Engineer: The surface our nanobody covers is a patch of helices, strands and loops, mixing greasy and charged side chains, on a pyridoxamine 5'-phosphate oxidase-related FMN-binding protein from Actinomycetes.

The target sequence is: MTTTRDEPHGKLPADHIAFLSGRRLGHLVTLRPNGWPHISNVLYHVDADQPIIRISVTDDRVKVRNLRQDPRAVLHVDGPDGWTWLAAEGIAELSPVAAQPDDPTVDELAEIYRSIRGEDHPDWSEFRTAMVAEKRLVLRIHIRRTYGLLRR

The starting nanobody is: QVQLQESGGGLVQAGESLRLSCAASGGINRRFTMGWFRQAPGKEREFVASISEFLGLTYAMDFVKGRFTISRDNSKNTLYLQMNSLKPEDTAVYYCAAAKYWDVIGDEEEFDYWGQGTQVTVSS

Here is the predicted structure of the unmutated complex.
């Protein structure tokens, strides 16, 4: 079956994607079962050519439980000057939990790590073992819209 | 069980330096994020700085930027806060904290283990 989805990136302003891609710290908002938001700091990566936010998370965290119940998510990102900011709203997709050091989930976690750190982990074998031990998975947010205040 | 013990607090004059230490035991490893918080009398406890060895990153609040340096010696399982150019407004109880995940930044609720604190007093 051929997937023919209009990617939200085609509707999203290029300067919004550039803003997201140039940063790595944000505030993730998820919805608790009672409807109140839960907000946490996250390190994230956005591919410059795709409107997908990727975050390394552990299976036991509140943000993961919330997203399994309600996949709506918002990432809020501050600019450097205290005035600019952006919100990226989208639908979350959760990968399988890392089960083996060489599985595809751990491959993706390694790429996210390298993007955030800006260089290779000094011991990839240690990294991969840790991802399985920590029950890590990838949180992907498929961005549907962005809004905020860029440039003064 | 994880235990954190701060030391190195005391009374100093403005402009002087002080180094805080936090001895960690009971299963702390390199993947833990470690950090310093402080609480001045009558104020909320506030994040000061943290270090994630696993990410190779440190974070510090702007109010201490350039004056305080966080570091960690994994062979001694000890966290340090080097505080230079101390000001009276740095007077507070300083707490060592540890989070079991390496991607914790400064959210107080994500820190799982806490020391009892050490008093730092900076006089004019």
């Amino acid at each position: 079956m051929t997937t023919t989805r209009d990617e939200p990136h085609g509707k999203l302003p290029a300067d919004h994607i550039a803003f997201l891609s140039g940063r790595r710290l944000g505030h993730l908002v998820t919805l608790r079962p009672n409807g109140w938001p839960h907000i946490s700091n996250v390190l994230y990566h956005v591919d410059a050519d795709q409107p997908i936010i990727r975050i390394s998370v552990t299976d036991d965290r509140v943000k993961v439980r919330n997203l399994r119940q309600d996949p709506r998510a918002v990432l809020h990102v501050d600019g450097p000057d205290g005035w600019t900011w952006l919100a990226a709203e989208g639908i979350a997709e959760l990968s399988p939990v890392a089960a083996q050091p060489d599985d595809p989930t751990v491959d993706e976690l390694a790429e996210i790590y390298r993007s955030i750190r800006g260089e290779d982990h000094p011991d990839w074998s240690e990294f991969r073992t840790a991802m399985v031990a920590e029950k890590r998975l990838v949180l992907r947010i498929h961005i549907r819209r962005t809004y905020g205040l860029l440039r003064r | 069980q994880v235990q954190l013990q701060e030391s190195g607090g005391g009374l100093v004059q403005a402009g002087e330096s002080l180094r805080l230490s936090c001895a960690a035991s009971g299963g702390i490893n390199r993947r833990f994020t470690m950090g310093w918080f402080r609480q001045a009398p009558g104020k909320e406890r506030e994040f000061v700085a943290s270090i994630s060895e696993f990410l190779g990153l440190t974070y510090a609040m702007d109010f201490v930027k350039g004056r305080f340096t966080i570091s960690r010696d994994n062979s001694k399982n000890t966290l340090y806060l080097q505080m230079n150019s101390l000001k009276p407004e740095d007077t507070a109880v300083y707490y060592c904290a540890a989070a079991k995940y390496w991607d914790v930044i400064g959210d107080e609720e994500e820190f799982d283990y806490w020391g009892q604190g050490t008093q730092v007093t900076v006089s004019s």

Analyst: Every structure here, and every gain, loss or tie, is a computed estimate rather than a measurement. Numbering runs sequentially along each chain, with no antibody scheme. Changes are always in the binder, and each variant is compared with the reference, the best design so far.

Engineer: Trp102 in CDR3 packs against target Tyr113, Met131 and Arg136 and hydrogen-bonds to Glu134. Tighter or looser binding after Trp102Tyr?

Analyst: Looser, as predicted, so the starting design remains the reference. Tyrosine rests against target Met131, Glu134 and Arg136 but loses Tyr113 and the hydrogen bond, while binder Leu57 leaves target Arg24. The smaller ring seems to fill the site less well in this setting.

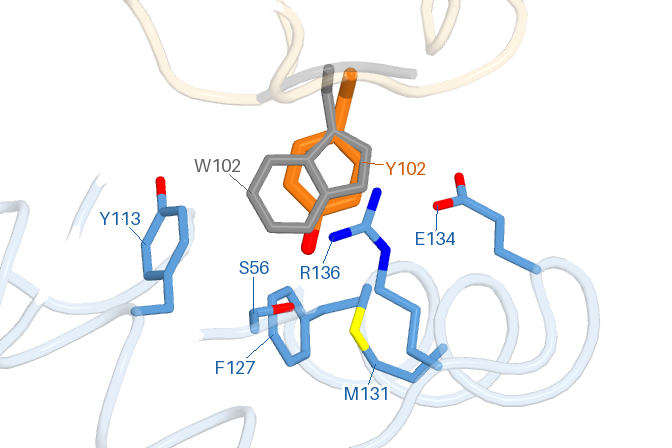
Trp102Tyr near target Tyr113, Met131 and Glu134, with the old side chain gray, the new one orange and target residues blue. Here and below, any dashes link polar atoms that lie close in one sampled model; the description keeps to bonds found in a majority of the models.

Engineer: Arg31 in CDR1 touches target Ala130 and forms a salt bridge with Glu134. Phe54 in CDR2 lies against target His121, Phe127 and Met131, with a backbone hydrogen bond to Tyr113. What do Arg31Lys and Phe54Trp do to affinity?

Analyst: They raise predicted affinity, giving a new reference. Lysine only grazes arginine's partners. Tryptophan gives up target Met131 but adds packing with Tyr113, Glu126 and Ala130, plus a backbone hydrogen bond to Arg117. Its broader ring plausibly helps, though neither change is isolated.

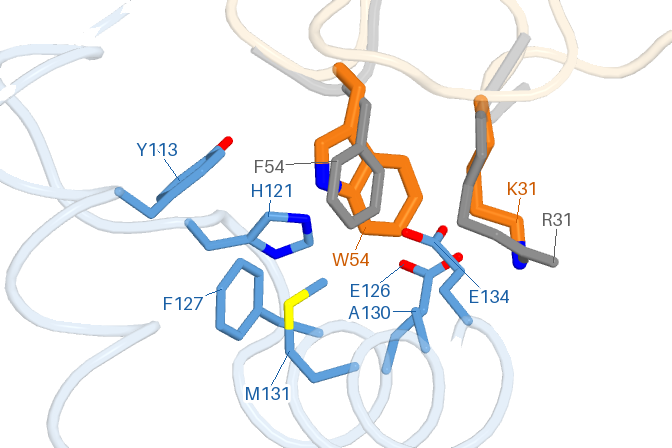
Phe54Trp and Arg31Lys with target Tyr113, His121, Phe127 and Glu134.

Engineer: Arg30 in CDR1 pairs with target Glu126, which Trp54 also touches. Is Arg30Asp with Trp54Phe a gain, a loss or neutral?

Analyst: A predicted loss, so we keep the reference. Aspartate puts negative charge beside target Glu126, although binder Lys31 now pairs with that glutamate. Phenylalanine regains target Met131 but misses Glu126 and Ala130. Repulsion, the smaller ring or both could be responsible.

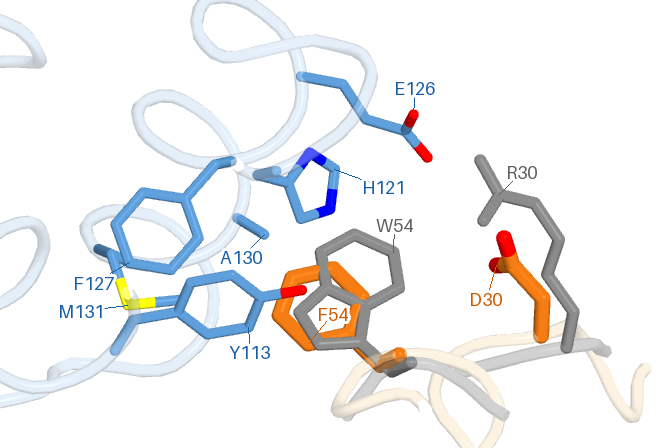
Trp54Phe and Arg30Asp near target Glu126, Phe127 and Ala130.

Engineer: Trp54 lies among target Tyr113, His121, Glu126, Phe127 and Ala130. Tighter or looser after Trp54Gln?

Analyst: Far looser in the prediction, and it is dropped. There is no trustworthy binding geometry to read contacts from. A flexible, polar side chain probably cannot replace a flat ring among aromatic neighbors.

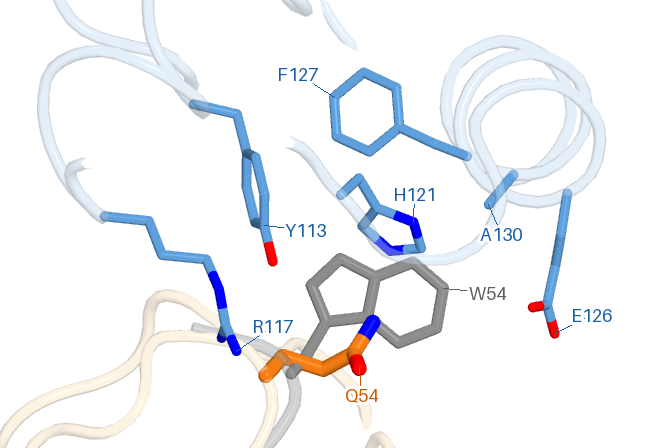
Trp54Gln with target Tyr113, His121 and Phe127.

Engineer: Lys100 in CDR3 forms a salt bridge with target Asp60. What does Lys100Arg do to affinity?

Analyst: It leaves predicted affinity about where it is, so lysine stays. Arginine finds no lasting partner, which suggests the bridge contributes little. Exposed charge pairs often gain little over contact with water.

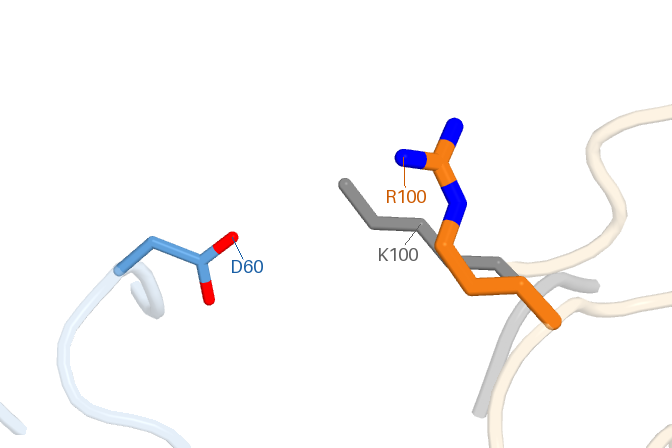
Lys100Arg beside target Asp60.

Engineer: Asp103 in CDR3 pairs with target Arg61 and Arg136. How would you label Asp103Tyr: gain, loss or neutral?

Analyst: A large predicted loss, and the reference stands. The binder has no reliable placement. The likely cause is swapping a compact negative group, well suited to arginines, for a bulky neutral ring.

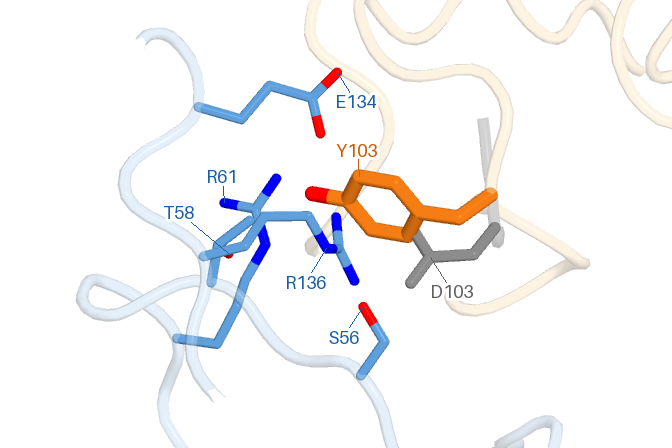
Asp103Tyr with target Arg61 and Arg136.

Engineer: Leu57 in CDR2 leans on target Arg24, and Gly106 in CDR3 grazes Asn41. Tighter or looser after Leu57Ala and Gly106Ser?

Analyst: Neither, really, by the prediction, so neither is kept. Alanine loses Arg24, while serine hydrogen-bonds to Asn41. Other contacts shuffle: binder Lys31 pairs with target Glu134, and binder Trp102 loses its hydrogen bond there. The effects may be small or may cancel.

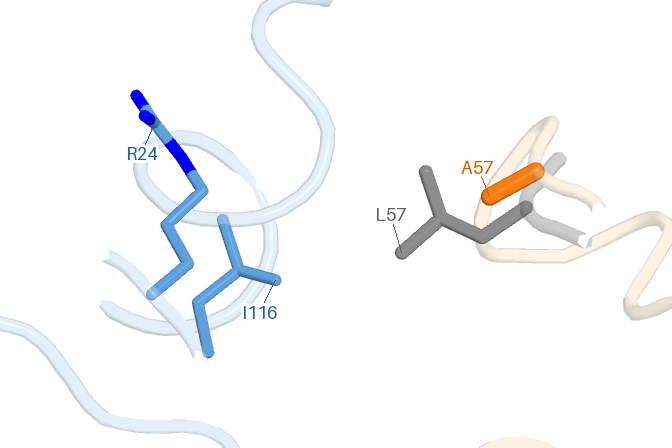
Leu57Ala near target Arg24 and Ile116.

Engineer: Glu53 in CDR2 just brushes target Arg117, and Ile105 in CDR3 packs against Leu25, Asn41 and Leu43. What happens to affinity with Glu53Val and Ile105Val?

Analyst: Predicted affinity rises, and this becomes the reference. Val53 still only brushes Arg117, Val105 keeps the leucines but leaves Asn41, and binder Lys100 loses its bridge to target Asp60. These contacts don't explain the gain, and neither change can be credited alone.

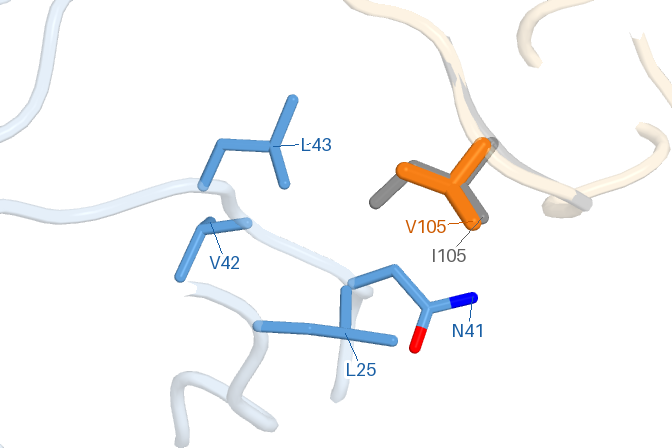
Ile105Val with target Leu25, Asn41 and Leu43.

Engineer: Arg30 pairs with target Glu126, and Val53 is marginally in touch with Arg117. Gain, loss or neutral for Arg30Asn with Val53Leu?

Analyst: Neutral, as computed, leaving the reference unchanged. Asparagine holds no steady contact, and leucine reaches Arg117 no better. The bridge to Glu126 looks dispensable, so the earlier Arg30Asp variant probably suffers from something beyond losing it.

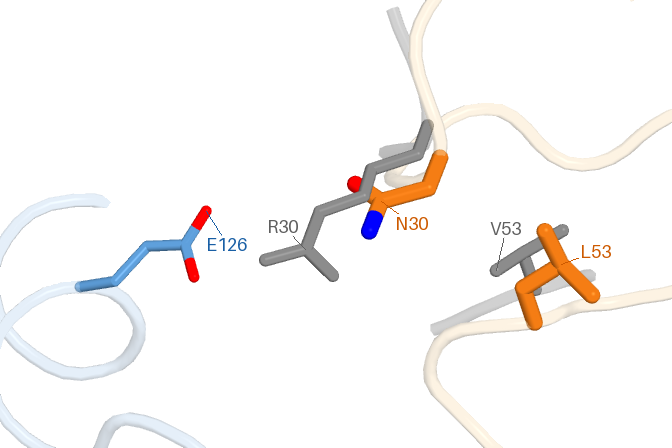
Arg30Asn and Val53Leu, with target Glu126.

Engineer: Lys31 grazes target Ala130 and Glu134, while Asp103 pairs with Arg61 and Arg136. Tighter or looser after Lys31Tyr and Asp103His?

Analyst: Much looser, the prediction says, with no dependable pose, so both are discarded. Losing the negative charge at 103 is a plausible cause, as with Asp103Tyr, but the change at 31 may contribute.

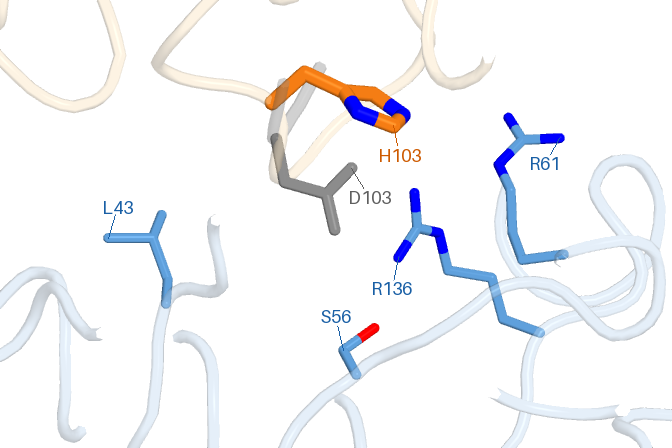
Asp103His near target Arg61 and Arg136.

Engineer: Tyr101 in CDR3 packs against target Thr58 and Glu134 and hydrogen-bonds to Asp60. Gly106 skims Asn41. What do Tyr101Glu and Gly106Val do to affinity?

Analyst: They sharply reduce predicted affinity, and the reference holds. Glutamate hydrogen-bonds to target Thr58 and pairs with Arg61 and Arg136, and valine packs against Asn41. But binder Asp103 loses target Arg61, and binder Trp102 loses its hydrogen bond to Glu134. The new acid may compete with Asp103, or valine may strain the loop. New salt bridges need not mean a better design.

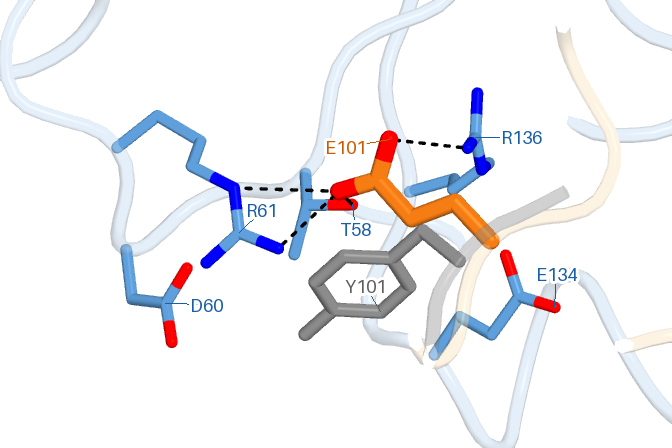
Tyr101Glu with target Thr58, Asp60, Arg61 and Arg136.

Engineer: In the present reference, Trp102 packs against target Tyr113, Phe127, Met131 and Arg136 and hydrogen-bonds to Glu134. Is Trp102Tyr here a gain, a loss or neutral?

Analyst: A predicted gain, and it becomes the reference. Tyrosine loses the hydrogen bond but this time keeps all that packing. Binder Lys31 settles against target Ala130, and binder Tyr101 trades its hydrogen bond to target Asp60 for packing on Arg61, which binder Asp103 releases. Since the same change is unfavorable in the starting design, the intervening changes presumably alter how the ring fits.

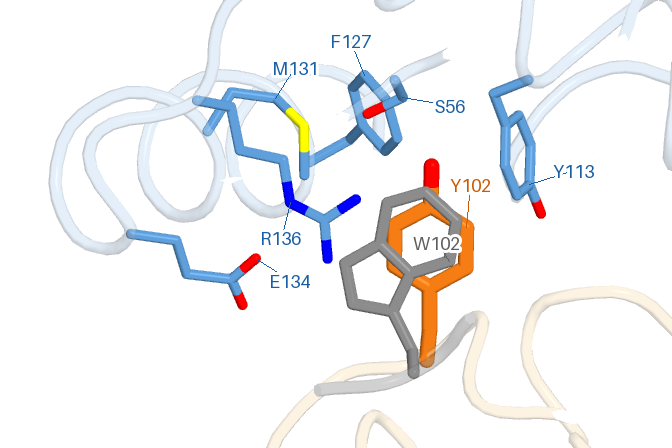
Trp102Tyr among target Tyr113, Phe127, Met131 and Arg136.

Engineer: Tyr59 in CDR2 only skirts target Leu25 and Leu43. Tighter or looser after Tyr59Trp?

Analyst: Neither, in the prediction, so tyrosine stays. Tryptophan packs against Leu43, but that contact is perhaps too peripheral to matter.

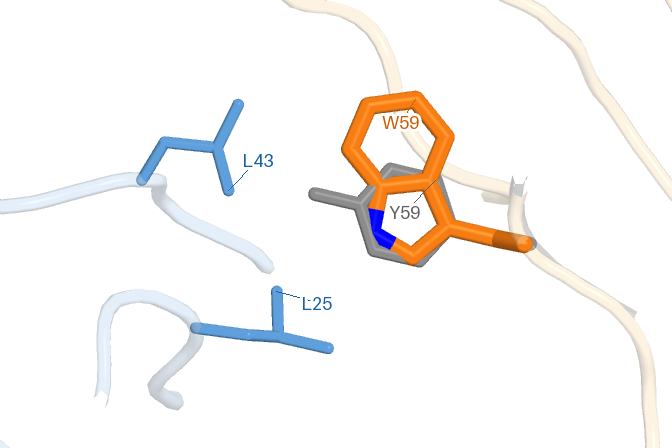
Tyr59Trp beside target Leu25 and Leu43.

Engineer: Lys31 now rests on target Ala130 and forms a salt bridge with Glu134. What does Lys31Val do to affinity?

Analyst: It greatly reduces predicted affinity, and lysine is retained. Valine makes no persistent contact with the target. It probably lacks both the reach and the charge for this acidic helix face.

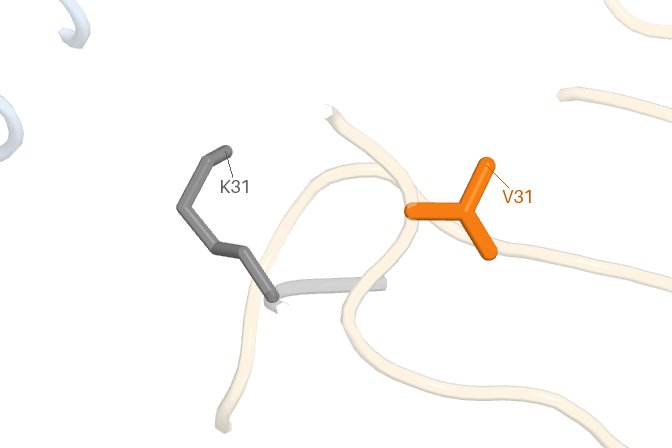
Lys31Val, with the old binder laid onto the new pose and no target residue close enough to draw.

Engineer: Leu55 in CDR2 packs against target Tyr113, and Asp103 pairs with Arg136. Which label fits Leu55Met with Asp103Ile: gain, loss or neutral?

Analyst: A heavy predicted loss, so neither carries forward. No credible pose emerges. Isoleucine cannot balance the arginine's charge, which fits the other replacements of Asp103, while methionine's own effect stays unknown.

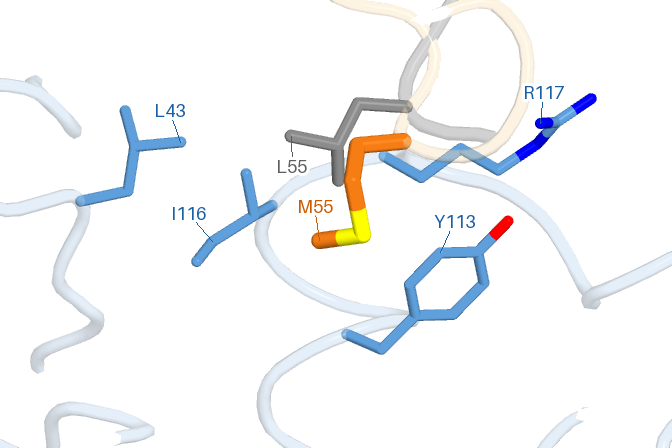
Leu55Met near target Tyr113, Ile116 and Arg117, with the variant laid onto the earlier design's pose.

Engineer: Tyr59 lightly touches target Leu25 and Leu43, and Glu109 in CDR3 has no regular partner. Tighter or looser after Tyr59Phe and Glu109Asp?

Analyst: Neither, as modelled, and the reference stays. Phenylalanine packs against both leucines, aspartate remains unpartnered, and binder Val105 picks up target Asn41. Position 59 seems indifferent to which of these rings it carries.

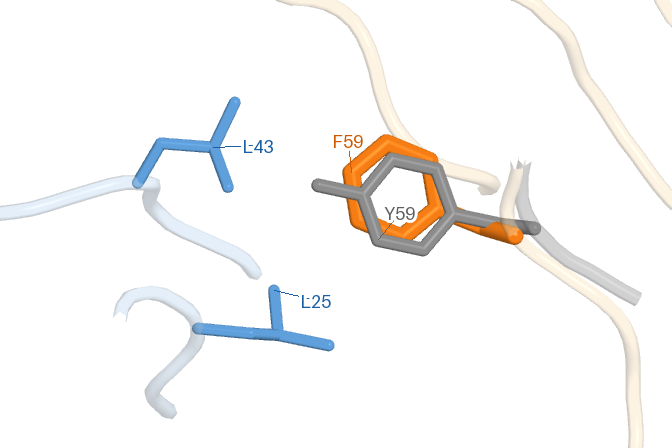
Tyr59Phe with target Leu25 and Leu43.

Engineer: Leu57 leans on target Arg24, and Tyr102 sits against Tyr113, Phe127, Met131 and Arg136. What do Leu57Asp and Tyr102Ser do to affinity?

Analyst: Predicted affinity falls steeply, with no convincing pose, and both are set aside. Serine would leave the ring's largely hydrophobic site unfilled, a likely cause, though the aspartate may share the blame.

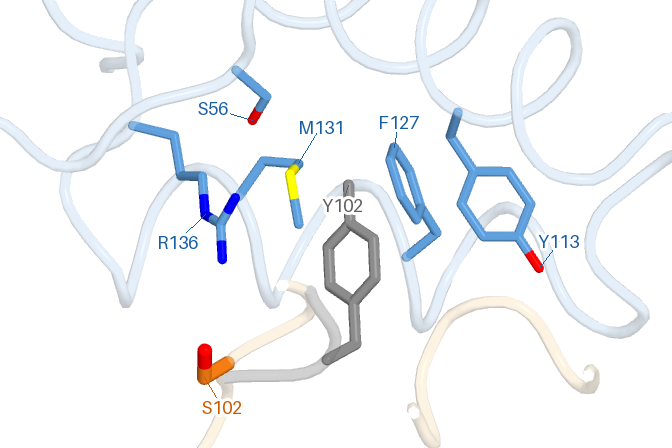
Tyr102Ser near target Tyr113, Phe127 and Met131, with the variant laid onto the earlier design's pose.

Engineer: Leu57 packs against target Arg24, and Lys100 now just grazes Glu134. Gain, loss or neutral for Leu57Val with Lys100Arg?

Analyst: A predicted loss, so the reference remains. Valine hardly reaches Arg24, and arginine still only grazes Glu134. Earlier variants tolerate alanine at 57 and arginine at 100, so the contacts offer no clear explanation.

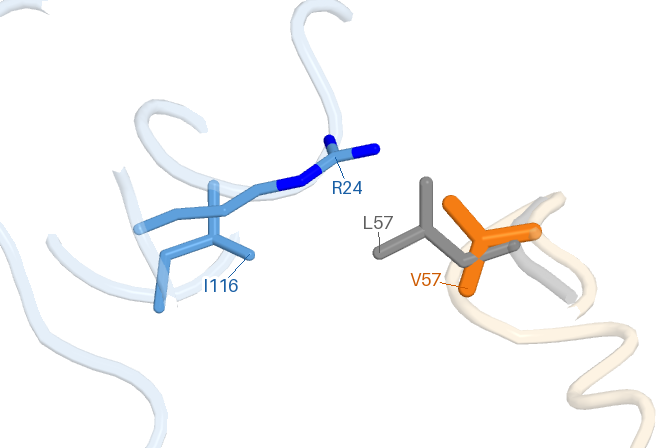
Leu57Val near target Arg24 and Ile116.

Engineer: Which design is best overall?

Analyst: The one carrying Arg31Lys, Glu53Val, Phe54Trp, Trp102Tyr and Ile105Val. It is predicted to bind far better than the start, with a confidently modelled interface.

Its sequence is: QVQLQESGGGLVQAGESLRLSCAASGGINRKFTMGWFRQAPGKEREFVASISVWLGLTYAMDFVKGRFTISRDNSKNTLYLQMNSLKPEDTAVYYCAAAKYYDVVGDEEEFDYWGQGTQVTVSS

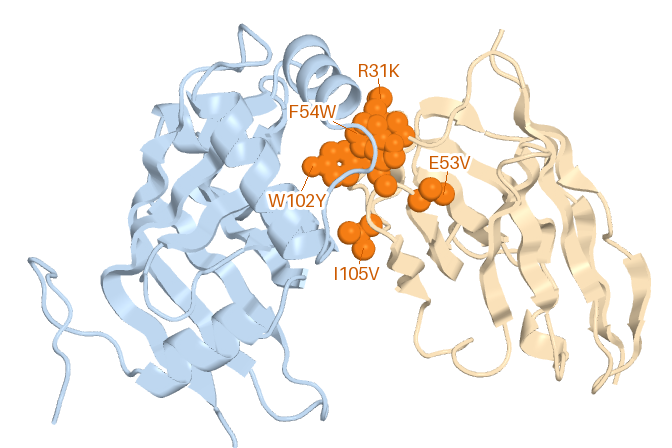
The whole final complex, with the target pale blue, the binder pale orange and side chains that differ from the start as orange spheres.

Engineer: So what does this target want from a binder?

Analyst: The predictions favor aromatic rings at binder positions 54 and 102: tryptophan against target His121 and Phe127, and tyrosine against Tyr113, Phe127 and Met131, though the best ring at 102 depends on the rest of the design. They favor aspartate at 103 facing target Arg136, and a long, positive side chain at 31 facing Glu134.

Around that core, binder Tyr101 covers target Thr58 and Arg61, Leu55 meets Tyr113, and Val105 supplies a small hydrophobe for Leu25 and Leu43. Binder Asp107 hydrogen-bonds to target Asn41 and Glu110 pairs with Arg61, although neither is varied. Swapping rings at 59 matters little, and the salt bridges from 30 and 100 appear optional.

The predictions argue against glutamine at 54, valine at 31 and removing the charge at 103. Serine at 102, acids at 30, 57 or 101, and valine at 106 also look risky, but each appears only alongside another change.